Scientist: The target is 5'-nucleotidase from Pedobacter: MESKRRSFLKNASILAGTALVSSPLSALAEVNKTIKSLANGHHLTVYHTGNLKGHLESNAEQLGGLREIHKLIERQEHSGLILDVGNFMGKVPAYEVISQMNRAGYHAAAIGANELSAGQEELAALLPDLSFPLVSCNYKFSNPALSAEVKTYVIIHFGRLKIGITGLAEKVQVEGLRFQDPYLSLNKVSAFLKTEKKCDFVICLSNLNAEDKSYSNIYLAGRSAYVDFIIGKNGTKVMSGAMISRNSKKEEVVLSQVGYDGIILGKTSFKWNDLKEKSGFSHQYLVAGLPLKNNEKQAGRMLHKMATANA

The starting minibinder is: MSSKKERLFRRMIRRFGIALEDIGLDEEEVEAIRSFIEKLYKINEELGLQFLFAMSALASEYGGVFIEEED

This is the structural model for those sequences.
């Protein structure tokens, strides 16, 4: 901590000095040169959650909650993208959830039914407090602030990697909200992200519900193109790890599940070689509130229990 | 004209403040740095954004995160 602080302050002072003694154009050129010299990622780690439902604290079994998710991420050896598939709101005040998600360092989230439960105006009022974008490729909002601020996609530059991220969710009954077909909407945005924006990797944050058997993440993956990673709940099938499916172009799509109440943290890492060709991936589910030792084995058991409890 | 850039800037500067606290800066240090970046942004919006990205990169092991949003 002190070493990181000193290193930051030293380098930041040098960069600040450059910006002060240069014209704005020359300063911009030097800042851009510095950014390029610091970027060195051939590695992407994605930490992912969903269905937090406003659980900030651990449950009676001392498991889960967003605070424990944050602690678990801090214990990981690698920083990464922190993403949520939606339904992070719940019974506690919205500002408390947002504050802790900002604190935990979330980079993007999809919108689920919980975020819209009090209507568009209530969600719009929260937008200034978010430190991360909300994404949806299949919701259209009548509210002007939501229409302007909720993004169809975002592109995150993670080191040298260009990561396209979109979200989608189930139909909900909200005045002025227009629901679009998630399969068609995803294909439109993923094609754009891959072919026009030249993203190296495309992630879909999915808040689909198994209630409609026509909208599952396995089906979504099979009908997709140019999507590399889908995060969301699978239908009735329980997985101990990530599932690999083939899309409409016969390319691999990695699928991962989410838990609920902040109990499960997904951790998926991808590697590229020097030619920006994918060279490997690894996947873990981790349980918030448990020690790191044997955590992955325990997470597999917890996912199985969560799936059978819904039966 | 620059409302999209301003919203991006506000989001990114809030995230950056949290990252600074995580590496051990106190509130006075965070505020001083934030104020400097805001002054740069008022002089030149692109300079302010790129400087914020460079500072974020200095505060992290993975070379920074820059969020490019749709136009």
């Amino acid at each position: 901590m002190e070493s990181k602080r000193r290193s930051f302050l030293k380098n930041a002072s040098i960069l600040a000095g450059t910006a002060l003694v240069s014209s704005p154009l020359s300063a911009l050129a030097e800042v851009n040169k510095t950014i390029k010299s610091l970027a060195n990622g051939h590695h992407l780690t994605v930490y992912h959650t969903g269905n937090l439902k406003g659980h900030l604290e651990s449950n009676a079994e001392q498991l889960g909650g967003l605070r424990e998710i944050h602690k678990l991420i801090e214990r990981q050896e690698h920083s990464g993208l922190i993403l949520d598939v939606g339904n992070f709101m719940g019974k506690v005040p919205a500002y408390e959830v947002i504050s802790q998600m900002n604190r935990a360092g979330y980079h993007a989230a999809a919108i689920g039914a919980n975020e819209l439960s009090a209507g568009q105006e209530e969600l719009a009022a929260l937008l200034p407090d978010l430190s991360f974008p909300l994404v949806s490729c299949n919701y259209k909002f009548s509210n002007p602030a939501l229409s302007a601020e909720v993004k169809t996609y975002v592109i995150i530059h993670f080191g040298r990697l260009k990561i396209g991220i979109t979200g989608l969710a189930e139909k909900v009954q909200v005045e002025g909200l227009r629901f679009q077909d998630p399969y068609l909407s995803l294909n439109k945005v993923s094609a754009f992200l891959k072919t026009e924006k030249k993203c190296d990797f495309v992630i879909c944050l999915s808040n689909l519900n198994a209630e409609d058997k026509s909208y599952s993440n396995i089906y979504l993956a099979g009908r997709s193109a140019y999507v590399d990673f889908i995060i969301g709940k699978n239908g009735t099938k329980v997985m101990s790890g990530a599932m690999i499916s083939r899309n409409s172009k016969k390319e691999e799509v990695v699928l991962s599940q989410v838990g609920y109440d902040g109990i499960i943290l997904g951790k998926t890492s991808f590697k590229w070689n020097d030619l920006k060709e994918k060279s490997g991936f690894s996947h873990q589910y981790l349980v918030a509130g448990l020690p790191l030792k044997n955590n992955e084995k325990q997470a597999g058991r917890m996912l199985h229990k969560m799936a059978t409890a819904n039966a | 004209m620059s409302s999209k850039k301003e919203r991006l800037f506000r989001r990114m500067i809030r995230r950056f403040g949290i990252a600074l606290e995580d590496i051990g800066l106190d509130e006075e240090e965070v505020e001083a740095i934030r104020s400097f970046i805001e002054k740069l942004y008022k002089i030149n919006e692109e300079l302010g954004l790129q400087f914020l990205f460079a500072m974020s990169a200095l505060a992290s092991e993975y070379g920074g995160v820059f969020i490019e949003e749709e136009d």

All structures and outcomes here come from comparing computed predictions, and none is measured.

Would swapping the starting sequence for the Leu20Glu variant improve our binder?

Colleague: No, it is a predicted setback. A charge replaces a hydrophobic side chain in helix 1, but neither version docks convincingly, so contacts cannot explain the loss.

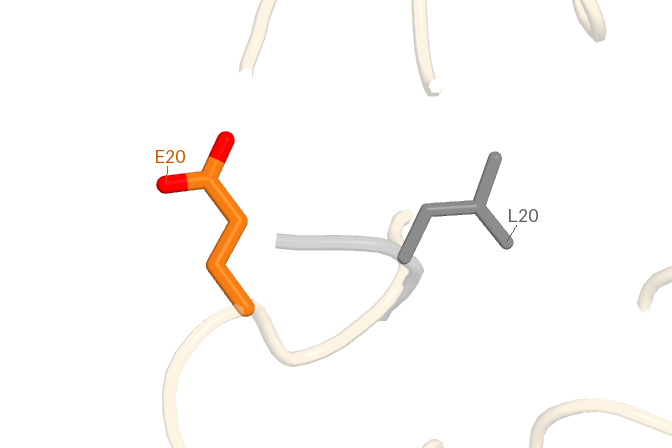
Leu20Glu, with the old binder overlaid on the new pose, the old side chain gray and the new orange; target residues, otherwise blue, are too distant to appear. Throughout, dashed lines are the polar contacts of just the one model drawn; the text goes by what most predictions agree on, which may be fewer bonds.

Scientist: Is the Ile43Leu variant a weaker or stronger partner?

Colleague: Apparently neither, by prediction. This helix 2 substitution only rearranges a hydrophobic branch, and the binder's placement remains uncertain. The parent sequence stays.

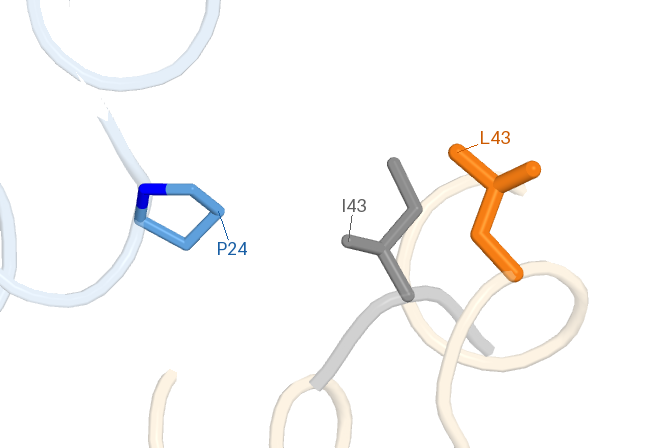
Ile43Leu, with target Pro24.

Scientist: Do Leu47Phe, Phe51Leu, Leu58Asp and Glu61Asp together favour binding or disfavour it?

Colleague: They disfavour it in the model. All lie in helix 3, but without a reliable arrangement before or after, no single substitution or contact can be blamed.

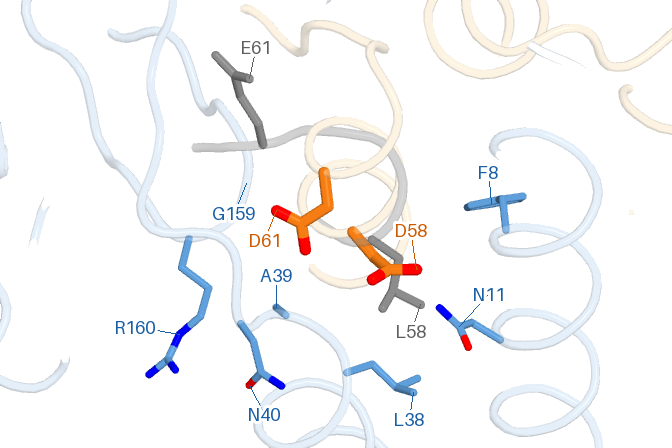
Leu58Asp and Glu61Asp, with the old binder overlaid on the new pose, near target Phe8, Asn11, Leu38 and Gly159.

Scientist: Does Ser56Ala impair binding?

Colleague: No, predicted binding improves greatly, and this becomes the parent sequence. The binder now adopts a defined position, with Ala56 in helix 3 just grazing target His157. So slight a contact explains little. Alanine may help by stabilising the helix or removing a poorly accommodated hydroxyl.

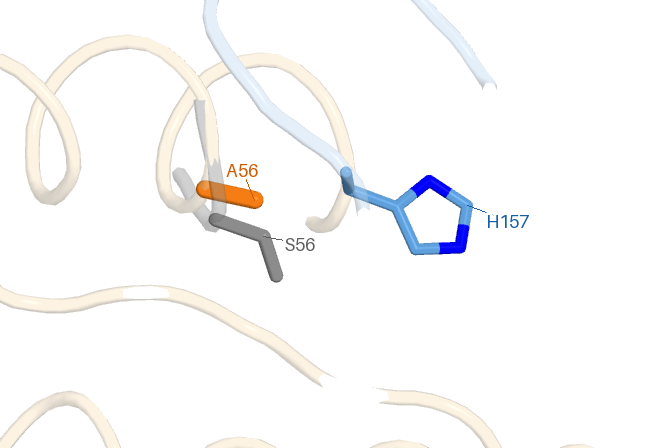
Ser56Ala beside target His157, with the old binder overlaid on the new pose.

Scientist: Does the Ala59Met variant retain less affinity than this parent sequence?

Colleague: Yes, far less is predicted. In helix 3, alanine only brushes target Phe8, whereas methionine presses against it. The binder shifts, gaining contacts around target Ser131 and Glu149, but its Leu25 and Ile33 leave Phe8. The longer side chain probably crowds them away.

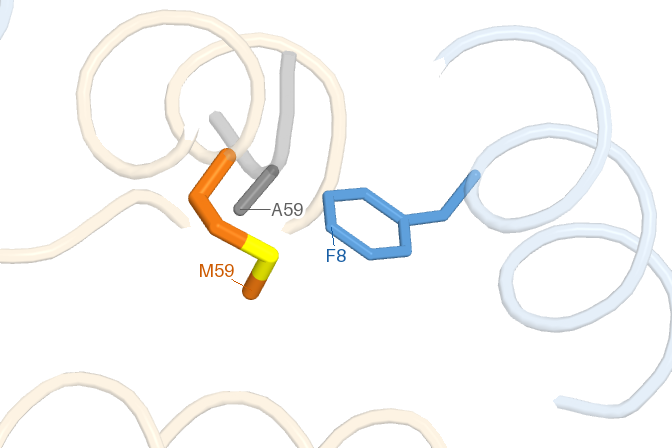
Ala59Met beside target Phe8, with the old binder overlaid on the new pose.

Scientist: Would switching to Leu20Ala give us a better binder?

Colleague: No, the model shows a setback. Leucine rests against target Phe8, while alanine makes no lasting contact. The binder shifts and loses contacts with target Leu9, His157 and Gly159, despite gains elsewhere. Helix 1 seems to need hydrophobic bulk here to reach the aromatic ring.

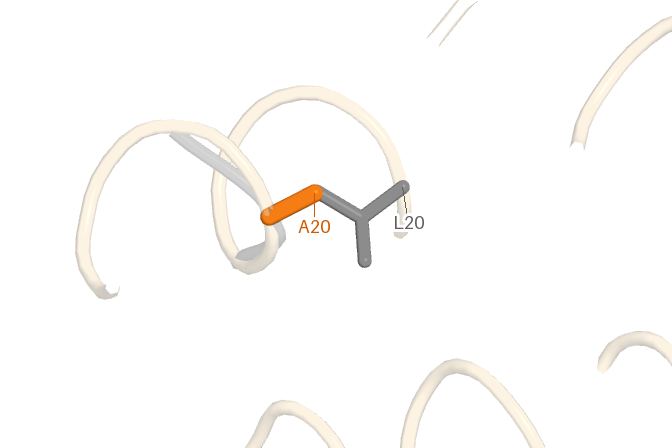
Leu20Ala, with the old binder overlaid on the new pose and no target residue near enough to draw.

Scientist: Does Ala57Ser make a weaker or stronger partner?

Colleague: Stronger, the prediction suggests, so it joins the parent sequence. In helix 3, alanine lies against target Gly159. Serine hydrogen-bonds to that residue's backbone and meets target Ile35, while binder Phe36 and Leu40 reach target Ala19. Binder Glu61 loses its bonds to target Ala39 and Asn40, but a hydroxyl with a backbone partner plausibly helps offset that.

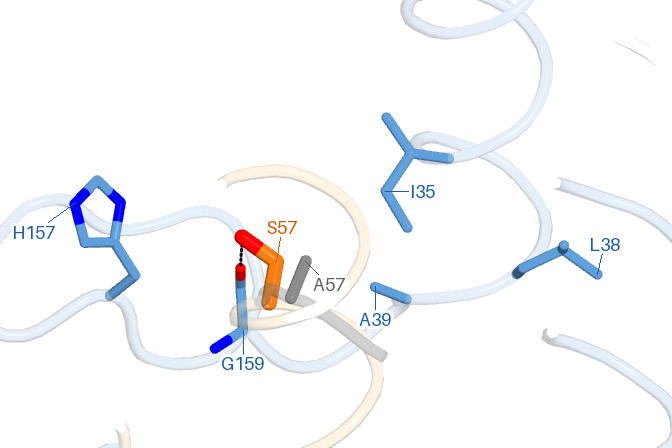
Ala57Ser among target Ile35, Leu38, Ala39, His157 and Gly159.

Scientist: Does Glu61Ala favour binding or disfavour it?

Colleague: It disfavours predicted binding. This helix 3 glutamate touches target Ala39 and hydrogen-bonds to the backbone of target Gly41. Alanine instead meets target Ile35 and bonds through its own backbone to target Asn40. Binder Phe36 and Leu40 also leave target Ala19, so the cost may be partly indirect.

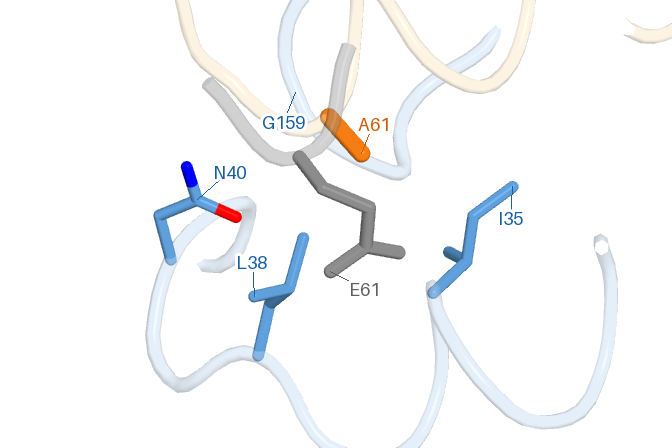
Glu61Ala near target Ile35, Leu38, Asn40 and Gly159, with the old binder overlaid on the new pose.

Scientist: Does Asp22Glu impair binding?

Colleague: No, modelled binding is left intact, and the parent sequence is unchanged. The helix 1 aspartate only skims target Met1, and glutamate has no persistent partner. Keeping the charge at a peripheral position apparently changes little.

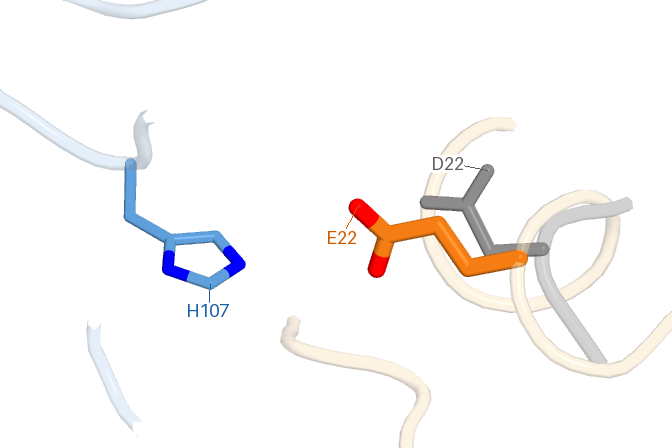
Asp22Glu, with target His107.

Scientist: Does a variant with Phe51Ile, Ala59Met, Phe66Ser and Glu68Met retain less affinity?

Colleague: Yes, much less by computation. Binder Phe51 spans target Leu15, Ala16, Ala19 and Val31, whereas isoleucine reaches only Leu15. In the binder's strand, Ser66 scarcely meets target His157, and Met68 trades hydrogen bonds with target Ile155 and His157 for nonpolar contacts. Met59 again presses on target Phe8, and the binder shifts. That substitution is harmful alone in an earlier parent, but the shares here cannot be separated.

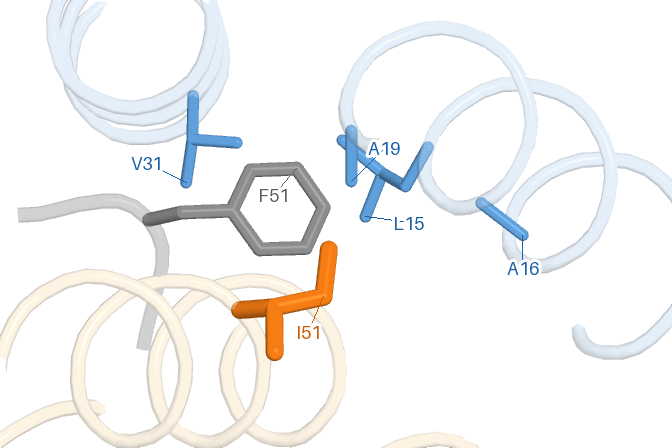
Phe51Ile among target Leu15, Ala16, Ala19 and Val31.

Scientist: Would combining Ser3Glu, Leu8Tyr, Asp22Glu and Glu61Ala improve on the parent sequence?

Colleague: Yes, it is a predicted improvement, and all four carry forward. Binder Ala61 forms a backbone-to-backbone hydrogen bond with target Gly159, while the three new helix 1 residues make no stable target contact. Binder Leu25 and Glu29 gain contacts with target Arg5 and Leu9 respectively, though others lapse. Since Glu61Ala alone is worse and Asp22Glu neutral, context seems to matter in a way the contacts do not explain.

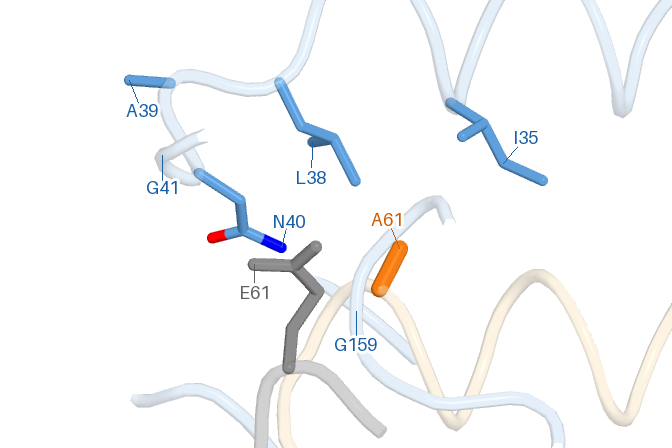
Glu61Ala among target Ile35, Leu38, Ala39, Asn40, Gly41 and Gly159.

Scientist: Is the Glu69Met variant a weaker or stronger partner?

Colleague: Much weaker, it appears from the model. This strand glutamate lies against target Lys151. Methionine keeps that contact and adds target Pro133, but binder Ser57 and Ala61 lose their hydrogen bonds to target His157 and Gly159. An acidic side chain may suit the lysine's neighbourhood better, although no salt bridge is predicted between them.

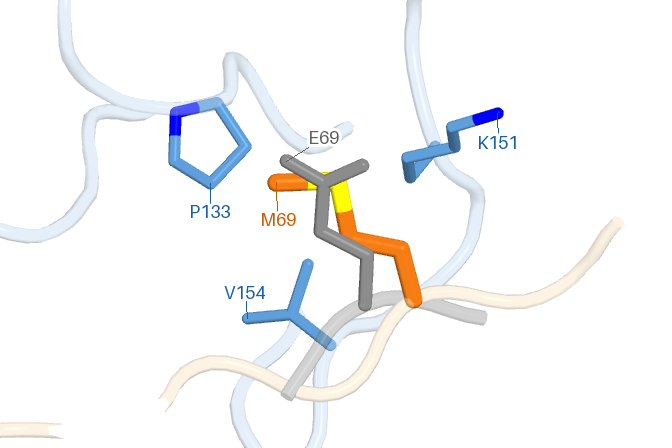
Glu69Met near target Pro133, Lys151 and Val154.

Scientist: Is binding favoured or disfavoured by Arg11Pro, Tyr62Thr, Val65Leu and Phe66Met together?

Colleague: Heavily disfavoured in the prediction, which no longer places the binder reliably. In the parent sequence, Arg11 forms a salt bridge with target Glu149, and Tyr62 nestles among target Lys4, Ser7, Phe8 and Leu38 while bonding to target Asn11. Binder Val65 and Phe66 meet target Phe158 and His157. Proline could disrupt helix 1, and threonine lacks tyrosine's reach, but neither effect is isolated.

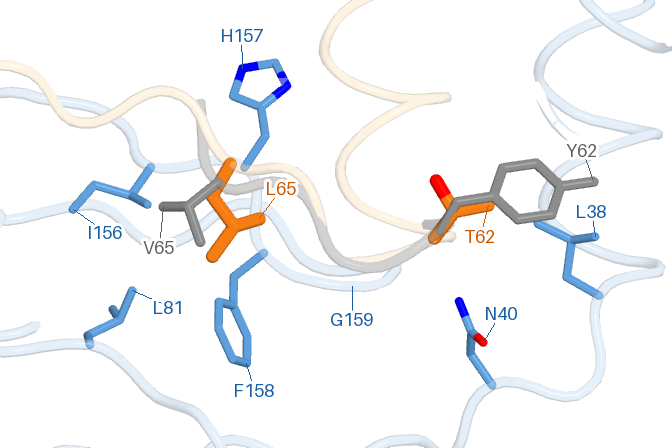
Tyr62Thr and Val65Leu, overlaid on the earlier design's pose, near target Leu38, Asn40, His157 and Phe158.

Scientist: Does Glu69Ile impair binding?

Colleague: Yes, predicted binding is severely impaired. Isoleucine adds target Pro133 and Val154 to the Lys151 contact, but binder Ala61 and Glu70 lose hydrogen bonds to the backbones of target Gly159 and Thr152. As with methionine, extra hydrophobic contact here seems to come at the expense of polar interactions elsewhere.

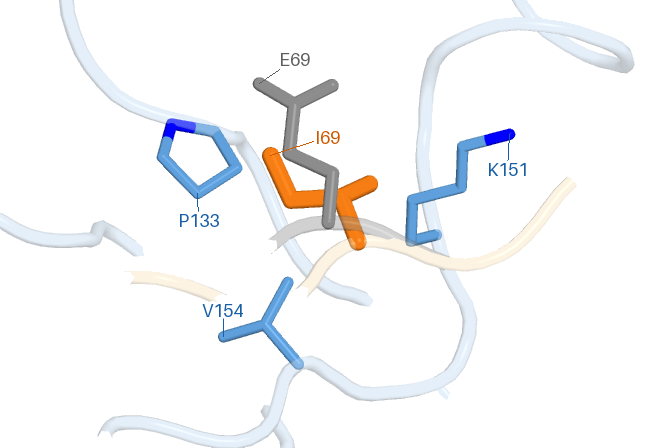
Glu69Ile near target Pro133, Lys151 and Val154.

Scientist: With Phe51Ile, Ala54Gln, Ala56Asp and Ala59Thr, does the binder retain less affinity?

Colleague: Yes, far less is expected, and no dependable docking remains. The parent's Phe51 covers target Leu15, Ala19, Ala27 and Leu28, while its alanines 54, 56 and 59 face target Val31, His157 and Phe8 respectively. Removing the ring while adding larger, polar groups probably spoils the close fit of helix 3, though individual effects are unknown.

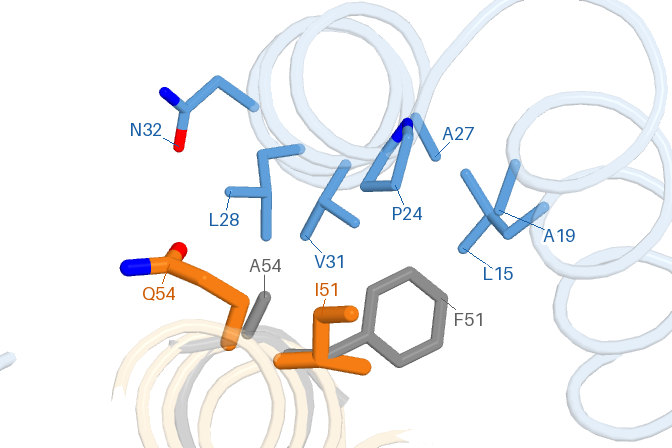
Phe51Ile and Ala54Gln, overlaid on the earlier design's pose, near target Leu15, Ala19, Ala27, Leu28 and Val31.

Scientist: Would exchanging the parent sequence for a variant with Arg15Phe, Phe53Tyr, Phe66Tyr and Glu68Gln help?

Colleague: No, that is a computed setback. Binder Tyr66 and Gln68 preserve the strand's contacts, but Phe15 trades a hydrogen bond to the backbone of target Ser131 for contact with target Pro133. Tyr53 loses a faint contact with target His157. Despite new hydrogen bonds elsewhere, binder Arg11 loses its salt bridge and binder Ser57 its bond to His157. These polar losses may explain the decline, without singling out one substitution.

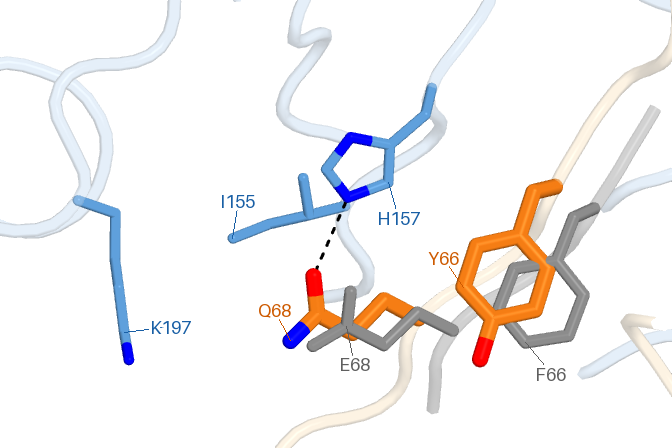
Glu68Gln and Phe66Tyr near target Ile155, His157 and Lys197.

Scientist: Which design comes out best overall?

Colleague: The one carrying Ser3Glu, Leu8Tyr, Asp22Glu, Ser56Ala, Ala57Ser and Glu61Ala. Its interface is confidently modelled, and it is predicted to bind far better than the start: MSEKKERYFRRMIRRFGIALEEIGLDEEEVEAIRSFIEKLYKINEELGLQFLFAMASLASAYGGVFIEEED

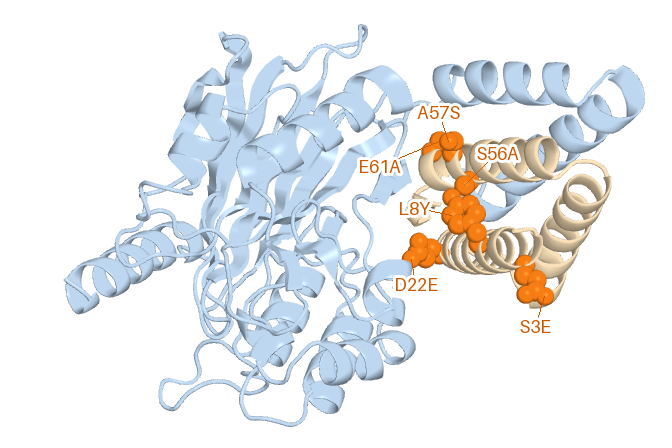
The final complex, with the target pale blue, the binder pale orange and side chains that differ from the start as orange spheres.

Scientist: So what does this target want from a binder?

Colleague: The predictions favour hydrophobic cover for the target's helices. Binder Leu20, Ile23, Leu25, Ile33, Leu58 and Tyr62 gather around target Phe8, and binder Phe51 spreads across the patch from target Leu15 to Leu28. Large rings seem suited to binder positions 51 and 62, although these change only alongside other substitutions. Nearby, helix 3 does best with small residues: alanine at 56 and 59, and a hydrogen-bonding serine at 57.

They also favour a strand paired with the target's own. Binder Phe66 and Glu68 make backbone hydrogen bonds with target His157 and Ile155, binder Ile67 supplies nonpolar contact, and glutamate is preferred at 69, beside target Lys151. Binder Arg11 and Arg15 add polar links to target Glu149 and Ser131.

The predictions argue against shrinking or charging binder position 20, adding bulk at 59, or making 69 hydrophobic. Alanine at 61 fares well only in combination, so it is best judged together with the rest of the sequence.